# A nanobody against an ABM domain-containing protein

The target was an ABM domain-containing protein: MSKTLFAQFTAREGAQDEVARLLRDYAARVREENGNLLFDVYTKASQPRSYWIFEVYEDEAAFQRHLKAPHGGPFNAALGPLIEEHASRLTFLDPVDLTSLAPMA

The starting nanobody, numbered sequentially along its chain, was: EVQLVESGGGVVQPGGSLRLSCAASGFTFSKAAMYWYRQAAGIERELIASIHSGGSTKYADSVKGRFTISRDNSENTMYLQMNSLRAEDTGLYYCVKFEEVNLGGIYYIIDDHWGQGTLVTVSS

Backbone model:
């Protein structure tokens, strides 16, 4: 079963370019991980300092490898001073199987 | 069950001060990071201040130097001291607690609990 989530944080005023550079380098490393299927970076249209990252891993084992990957620690250490929150927010998602909703005859 | 109850809102003149309180229960307050959000009419909720369990603080640029977040772990209460209030500070102020998790040695926020909010009106 795939592991799907959003990660969210808000860049401090004046830090947007540095956050974007950190994310560019981090996304490249995450996309090379075995079992990462998606790592897409967005900002909210109404709030360009509000970052939303959509992540998909092929299964729990892939997500665990991602958590243990050596590039995560350095990224999060560099990110912390540049964001308004104390930590990134993660929202884990479950897929809805719309094909299984067929009515019983 | 997590409960967050804000108080201390009211009507003030520009340049005035207010102190908001958030009484917390249902979790180990001393180990939780705590947050103040506000919502002005027609605007999305914005994070204005946070305080880590160890006491470190962060502020939105719009309030830095005017607002001070603090906590009293013995009373399970978080505070927001608001000085030099402006018309744009008018809004509903929420106390927020996030559920935290350590994944791969890094703390993350995974869920949220919100109070009902306390209204601050700065006359202009």
């Amino acid at each position: 079963m795939s592991k799907t989530l959003f990660a969210q944080f808000t860049a401090r005023e004046g830090a947007q370019d540095e956050v974007a550079r950190l994310l560019r380098d981090y996304a490249a490393r995450v996309r090379e991980e075995n079992g990462n299927l998606l790592f897409d970076v967005y900002t909210k249209a109404s709030q360009p300092r509000s970052y939303w990252i959509f992540e998909v891993y092929e299964d729990e084992a892939a997500f665990q490898r991602h958590l243990k990957a050596p590039h995560g620690g350095p990224f999060n250490a560099a990110l912390g001073p540049l964001i308004e929150e104390h930590a990134s927010r993660l929202t884990f998602l479950d897929p809805v199987d719309l094909t299984s909703l067929a009515p019983m005859a | 069950e997590v409960q967050l109850v804000e108080s201390g809102g009211g009507v003030v003149q520009p340049g005035g001060s207010l102190r908001l309180s958030c009484a917390a229960s249902g979790f180990t307050f001393s180990k939780a990071a705590m947050y103040w959000y506000r919502q002005a009419a027609g605007i999305e909720r914005e994070l204005i201040a946070s305080i880590h369990s160890g006491g470190s603080t962060k502020y939105a640029d719009s309030v830095k130097g005017r607002f001070t977040i603090s906590r009293d772990n013995s009373e399970n209460t978080m505070y927001l001291q608001m000085n030099s209030l402006r018309a744009e500070d008018t809004g509903l102020y929420y106390c927020v607690k996030f559920e935290e998790v350590n994944l791969g040695g890094i703390y993350y926020i995974i869920d949220d609990h919100w109070g009902q909010g306390t209204l601050v009106t700065v006359s202009s």

All structures and outcomes here were predicted by a model, and none was measured in an experiment.

## CDR3 and the target surface beside it

The first trial was Y107L, in the binder's CDR3, and predicted affinity increased. The tyrosine had only grazed target A87, and the leucine did little more with target H86 and A87. The larger changes lay elsewhere. Binder Y35 and E100 gained hydrogen bonds to target H86, and binder I109 packed against it, while binder S50 lost its bond to that histidine and binder L47 left target E84 and E85. The smaller side chain may have let its neighbors settle around the histidine. This variant became the current lead.

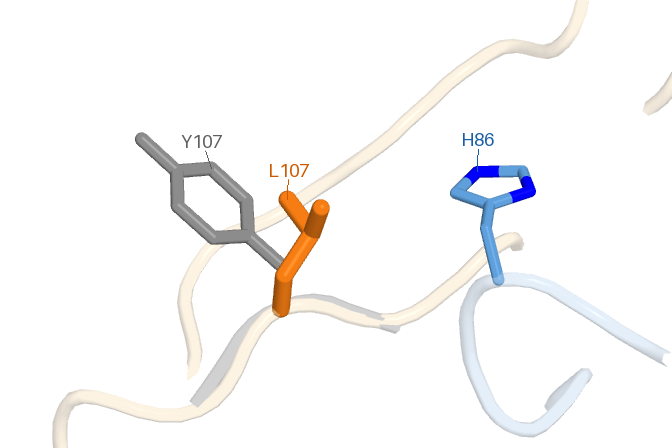
Y107L is shown beside target H86, with the old side chain in gray, the new one in orange and the target in blue. Only one of the repeated predictions is pictured each time, with dashes for its possible hydrogen bonds; the text counts only contacts that most of the models share.

One position along, Y108F ranked about the same as the current lead and was set aside. Both rings lay against target S88 and L90. Phenylalanine is tyrosine without the hydroxyl, so that group apparently contributed little here.

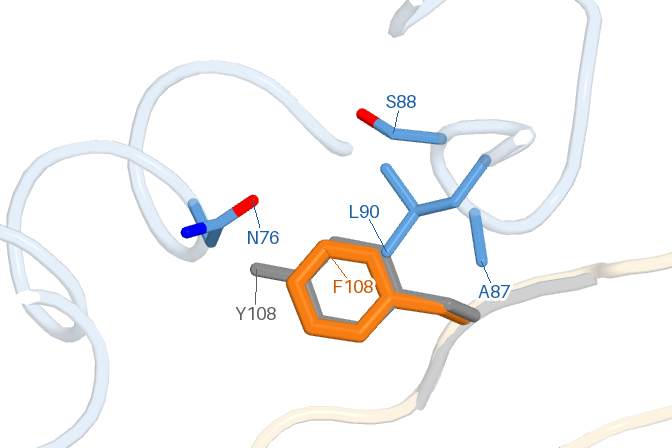
Y108F is shown with target N76, A87, S88 and L90.

Next came G104W, also in CDR3, and the predicted effect was neutral. Glycine had scarcely reached target L67, whereas tryptophan covered target L67 and K68 and hydrogen-bonded to target Q64. The extra contact brought no evident benefit, and the glycine stayed.

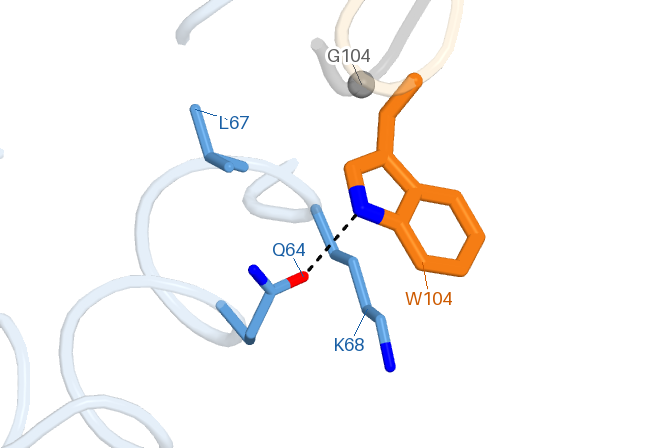
G104W is shown with target Q64, L67 and K68.

Y35R/I109L paired a CDR1 edit with one in CDR3, and the result was expected to be a stronger binder. Binder Y35 had packed and hydrogen-bonded with target H86. The arginine instead lay along target E85 and bonded to the backbone of target A87, bringing a positive charge to an acidic loop. At binder position 109, leucine kept the backbone hydrogen bonds to target S88 and L90 and the contact with A87, but gave up packing on H86 and R89.

Around them, binder L47 regained target E85, binder H52 met target H86 and binder E44 bonded to target S46, while binder E100 lost its bond to the histidine. Charge complementarity may have helped, but neither edit was tried alone, so the credit belonged to the pair. Both joined Y107L in the current lead.

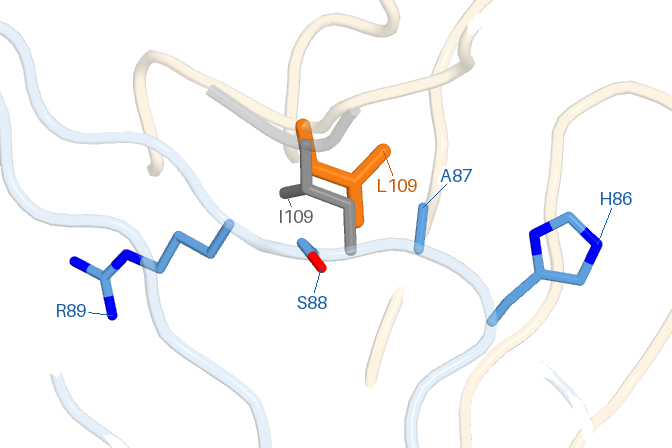
I109L is shown with target H86, A87, S88 and R89.

On this new background G104W was tried again, and predicted affinity was essentially unchanged. As before, the indole replaced a glancing touch on target L67 with packing on L67 and K68 and a hydrogen bond to Q64. The edit was not kept.

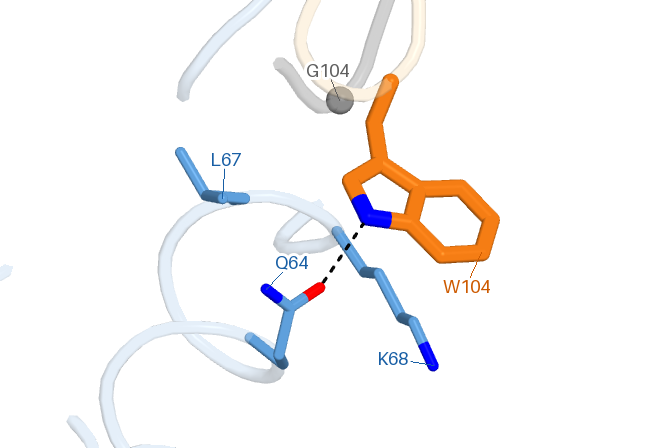
G104W is shown on the updated background with target Q64, L67 and K68.

## Along the target's H86 loop and R89 strand

S50T/F98Y, in CDR2 and CDR3, ranked far worse. The serine had lightly touched target H86, but the threonine held no consistent contact. The tyrosine kept the phenylalanine's packing on target R89 and added a hydrogen bond to it. Although binder I106 and L109 picked up some packing, binder R35 and K58 lost their bonds to the backbone of target A87 and G80, respectively, and binder L47 came off target E85. Two small additions seemed to have disturbed the fit along the target loop, and the pair was dropped.

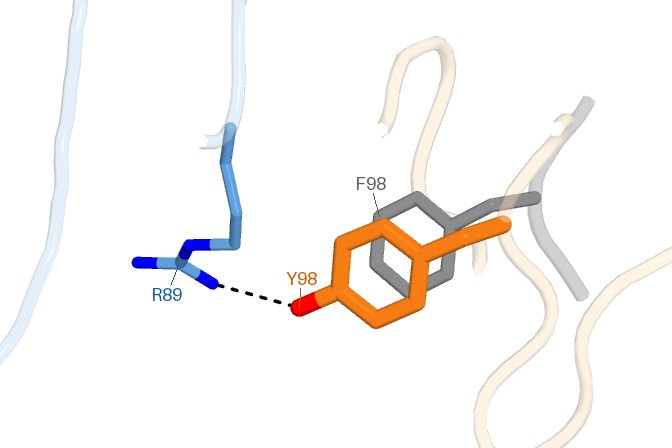
F98Y is shown with target R89.

With Y108T, predicted affinity decreased sharply. The binder's tyrosine had spanned target S88 and L90, and the short, branched threonine reached only L90. Recall that phenylalanine had been tolerated: together, the two trials suggested that the broad ring was what mattered. The current lead kept its tyrosine.

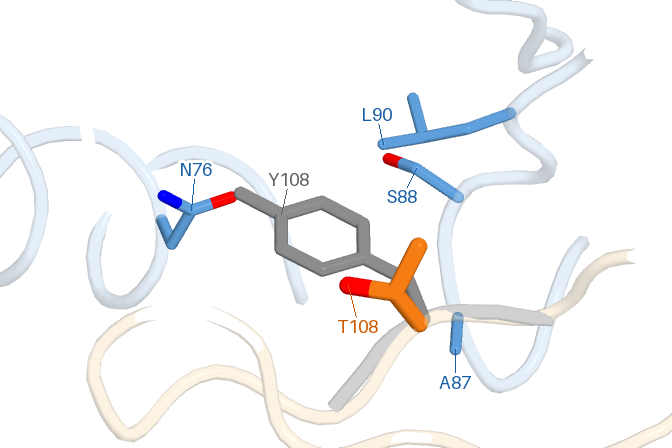
Y108T is shown with target N76, A87, S88 and L90.

For Y108L/D112S, both in CDR3, the predicted effect was strongly negative. The edits removed the ring that rested on target S88 and L90, along with the carboxylate that formed a salt bridge with target R89. This variant could not be placed reliably on the target, so its new contacts were unknown. Either loss could have contributed, and neither edit was carried forward.

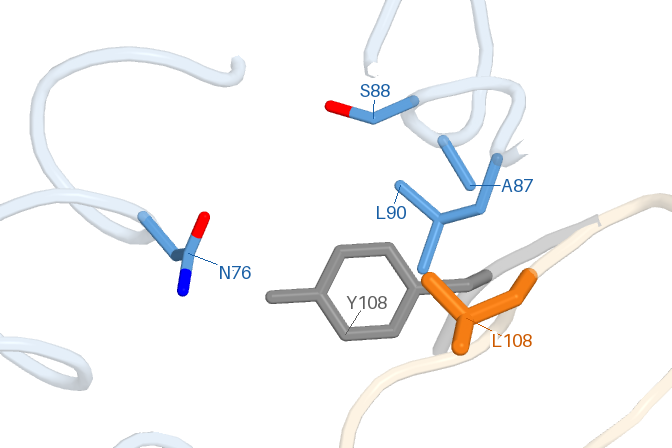
Y108L is shown with target N76, A87, S88 and L90.

Then S50T was tried alone, and it ranked level with the current lead. This time threonine turned the serine's faint contact into packing on target E85 and H86, and binder S56 gained a backbone hydrogen bond with that histidine. The earlier setback with S50T/F98Y therefore probably came from F98Y or from the combination. Serine remained in place.

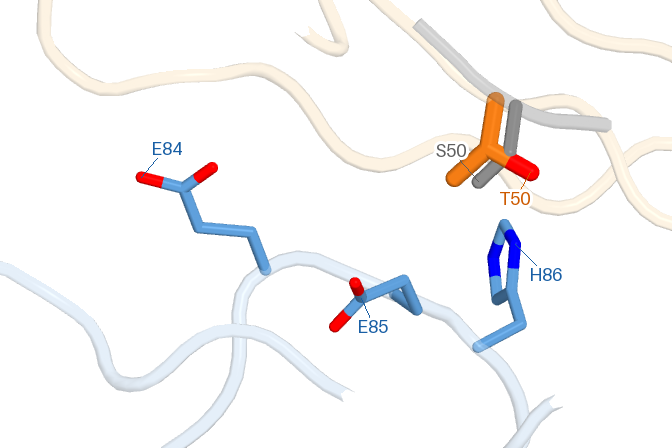
S50T is shown with target E84, E85 and H86.

## The flanks of CDR3 and its pairing with the target backbone

I110K left predicted affinity about where it had been. The binder's isoleucine had rested on target L90, while the lysine only brushed target L90 and F92, and binder K58 lost contact with target E84. That a charged residue could stand in for a hydrophobic one suggested a position partly open to solvent. The current lead was unchanged.

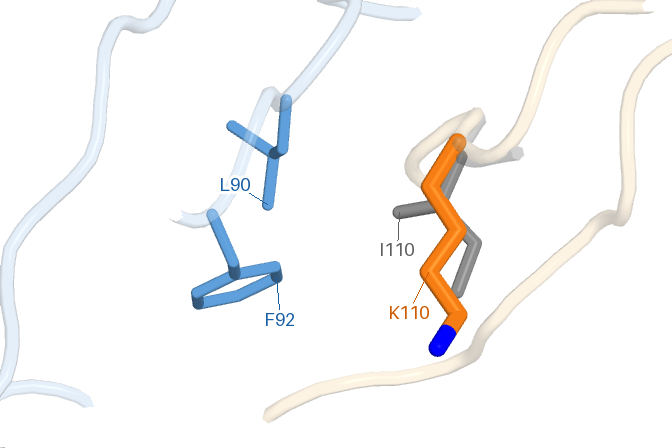
I110K is shown with target L90 and F92.

The G104I variant was expected to be a weaker binder. Isoleucine packed against target L67 and K68, where glycine had made almost no contact, so the contacts alone did not explain the result. Perhaps replacing a flexible glycine carried a cost that tryptophan, with its bond to target Q64, could repay and a beta-branched residue could not. The edit was discarded.

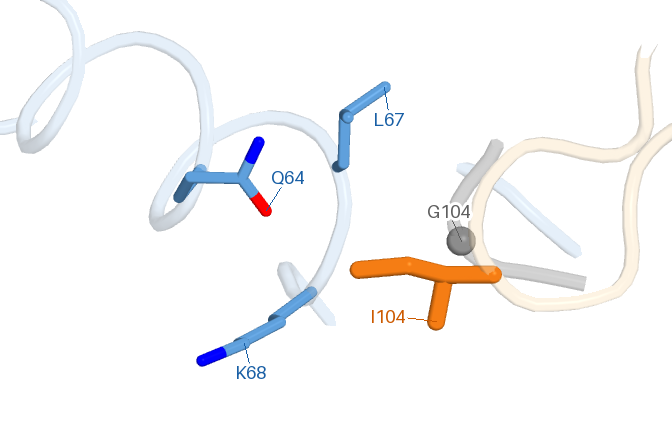
G104I is shown with target Q64, L67 and K68.

R35F/L109N revisited two edited positions and ranked worse. Phenylalanine packed on target H86, giving up the arginine's charge, its contact with target E85 and its bond to the backbone of target A87. The asparagine bonded to that backbone itself, touched target R89 and preserved the main-chain pairing with target S88 and L90. Farther away, binder K58 came off target E84 and E85, and binder E44 traded its bond to target S46 for packing on Q47. A looser hold on the acidic loop was a plausible cause, though the two edits could not be separated. Neither was kept.

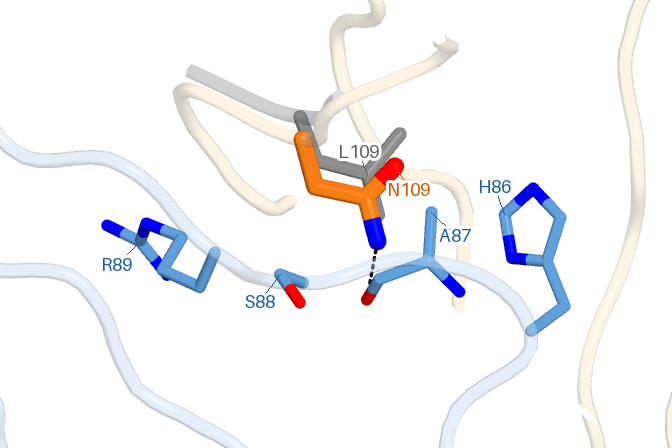
L109N is shown with target H86, A87, S88 and R89.

## From CDR2 across to CDR3

The predicted effect of H52I, in CDR2, was positive. Both the old and new side chains packed on target H86. Elsewhere, binder E44 gained contact with target Q47 and binder K58 lost contact with target E84. With the partner unchanged, the contacts offered little explanation, but isoleucine may have covered the target's ring without burying polar atoms of its own. H52I entered the current lead.

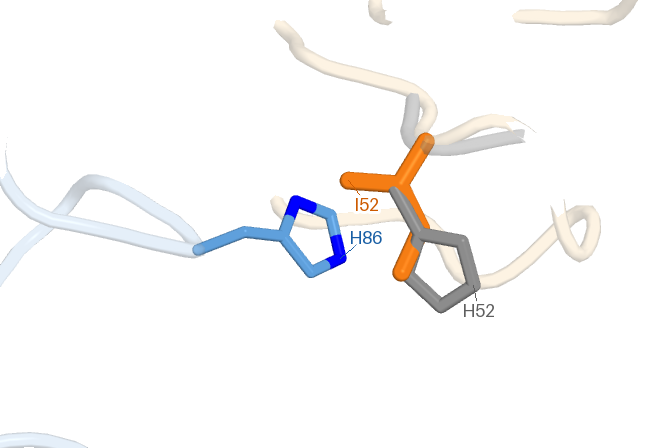
H52I is shown with target H86.

After K58R/G104L, in CDR2 and CDR3, predicted affinity decreased. Arginine reproduced the lysine's hydrogen bonds to the backbone of target G80, I83 and E85 and its packing on E85 and H86, and it no longer sat near the like-charged target R12. Leucine reached beyond the glycine to lie on target L67 and K68. Meanwhile, binder D61 gained a bond to the backbone of target E13 but approached the negative charge of target E84. That repulsion or the loss of glycine might have been responsible, and both edits were left behind.

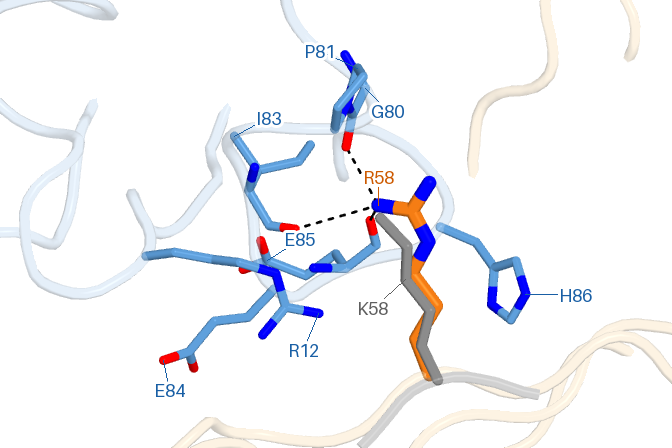
K58R is shown with target R12, G80, P81 and I83 through H86.

The next trial, I52S, gave a design expected to be a much weaker binder. Isoleucine had covered target H86, whereas serine found no lasting partner. Binder R35 also lost its hold on target E85 and A87, and binder L47 left target E84, although binder L109 gained target R89. Taken with histidine and isoleucine, serine suggested that bulk at this position, preferably nonpolar, supported the surrounding contacts. Isoleucine was retained.

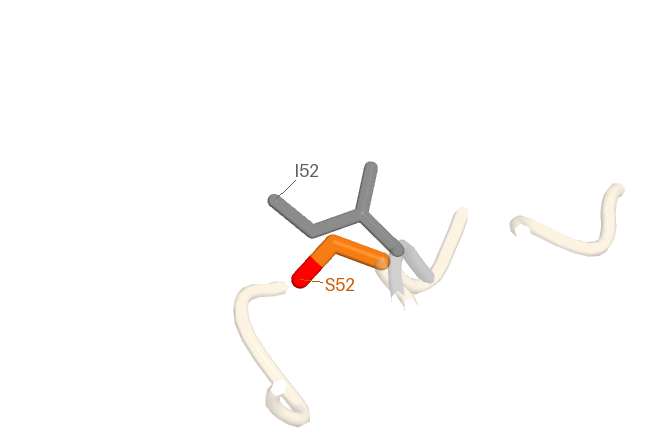
I52S is shown with the old binder laid onto the new pose and no target residue near enough to draw.

Back in CDR3, I110V made no appreciable difference to the ranking. Valine, one carbon shorter, packed on target L90 as isoleucine had, in keeping with the tolerance seen for lysine. The current lead stood.

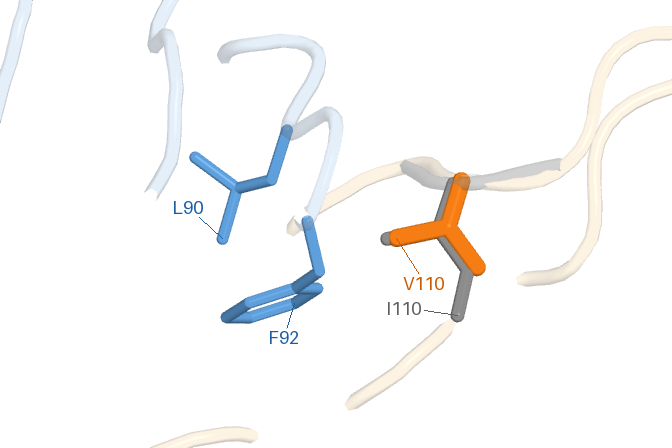
I110V is shown with target L90 and F92.

## The whole interface

The best design overall carried Y35R/H52I/Y107L/I109L. It ranked far better than the start, and its interface was predicted with confidence.

Its sequence was: EVQLVESGGGVVQPGGSLRLSCAASGFTFSKAAMRWYRQAAGIERELIASIISGGSTKYADSVKGRFTISRDNSENTMYLQMNSLRAEDTGLYYCVKFEEVNLGGILYLIDDHWGQGTLVTVSS

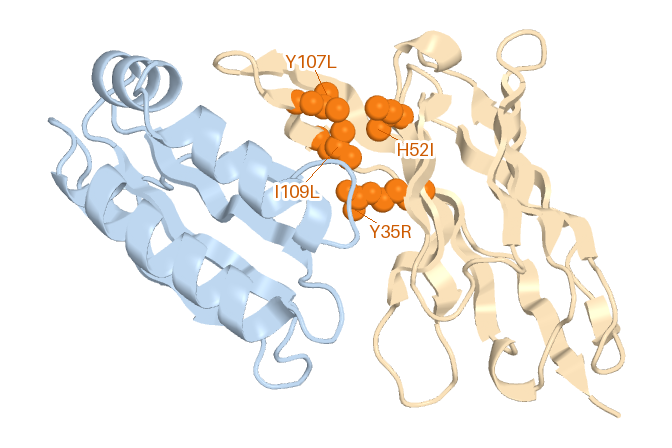
The final complex is shown with the target in pale blue, the binder in pale orange and the side chains that differ from the start as orange spheres.

So what did this target want? Along target S88 to L90, the predictions favored backbone pairing through binder position 109, with an aromatic ring beside it at 108 and leucine over tyrosine at 107. The best design also held target R89 with binder F98 and D112, though neither was edited alone.

At the target's E84 to A87 loop, they favored a sizeable hydrophobic side chain at binder position 52, against target H86, and arginine at binder position 35 in combination with leucine at 109. Binder K58 supplied hydrogen bonds to the target backbone nearby.

Binder position 110 was forgiving, and position 50 accepted serine or threonine. The predictions argued against small polar residues at binder positions 52 and 108, isoleucine at 104 and, less certainly, tyrosine at 98. No larger residue tried at 104 ranked above glycine, even though each touched more of the target.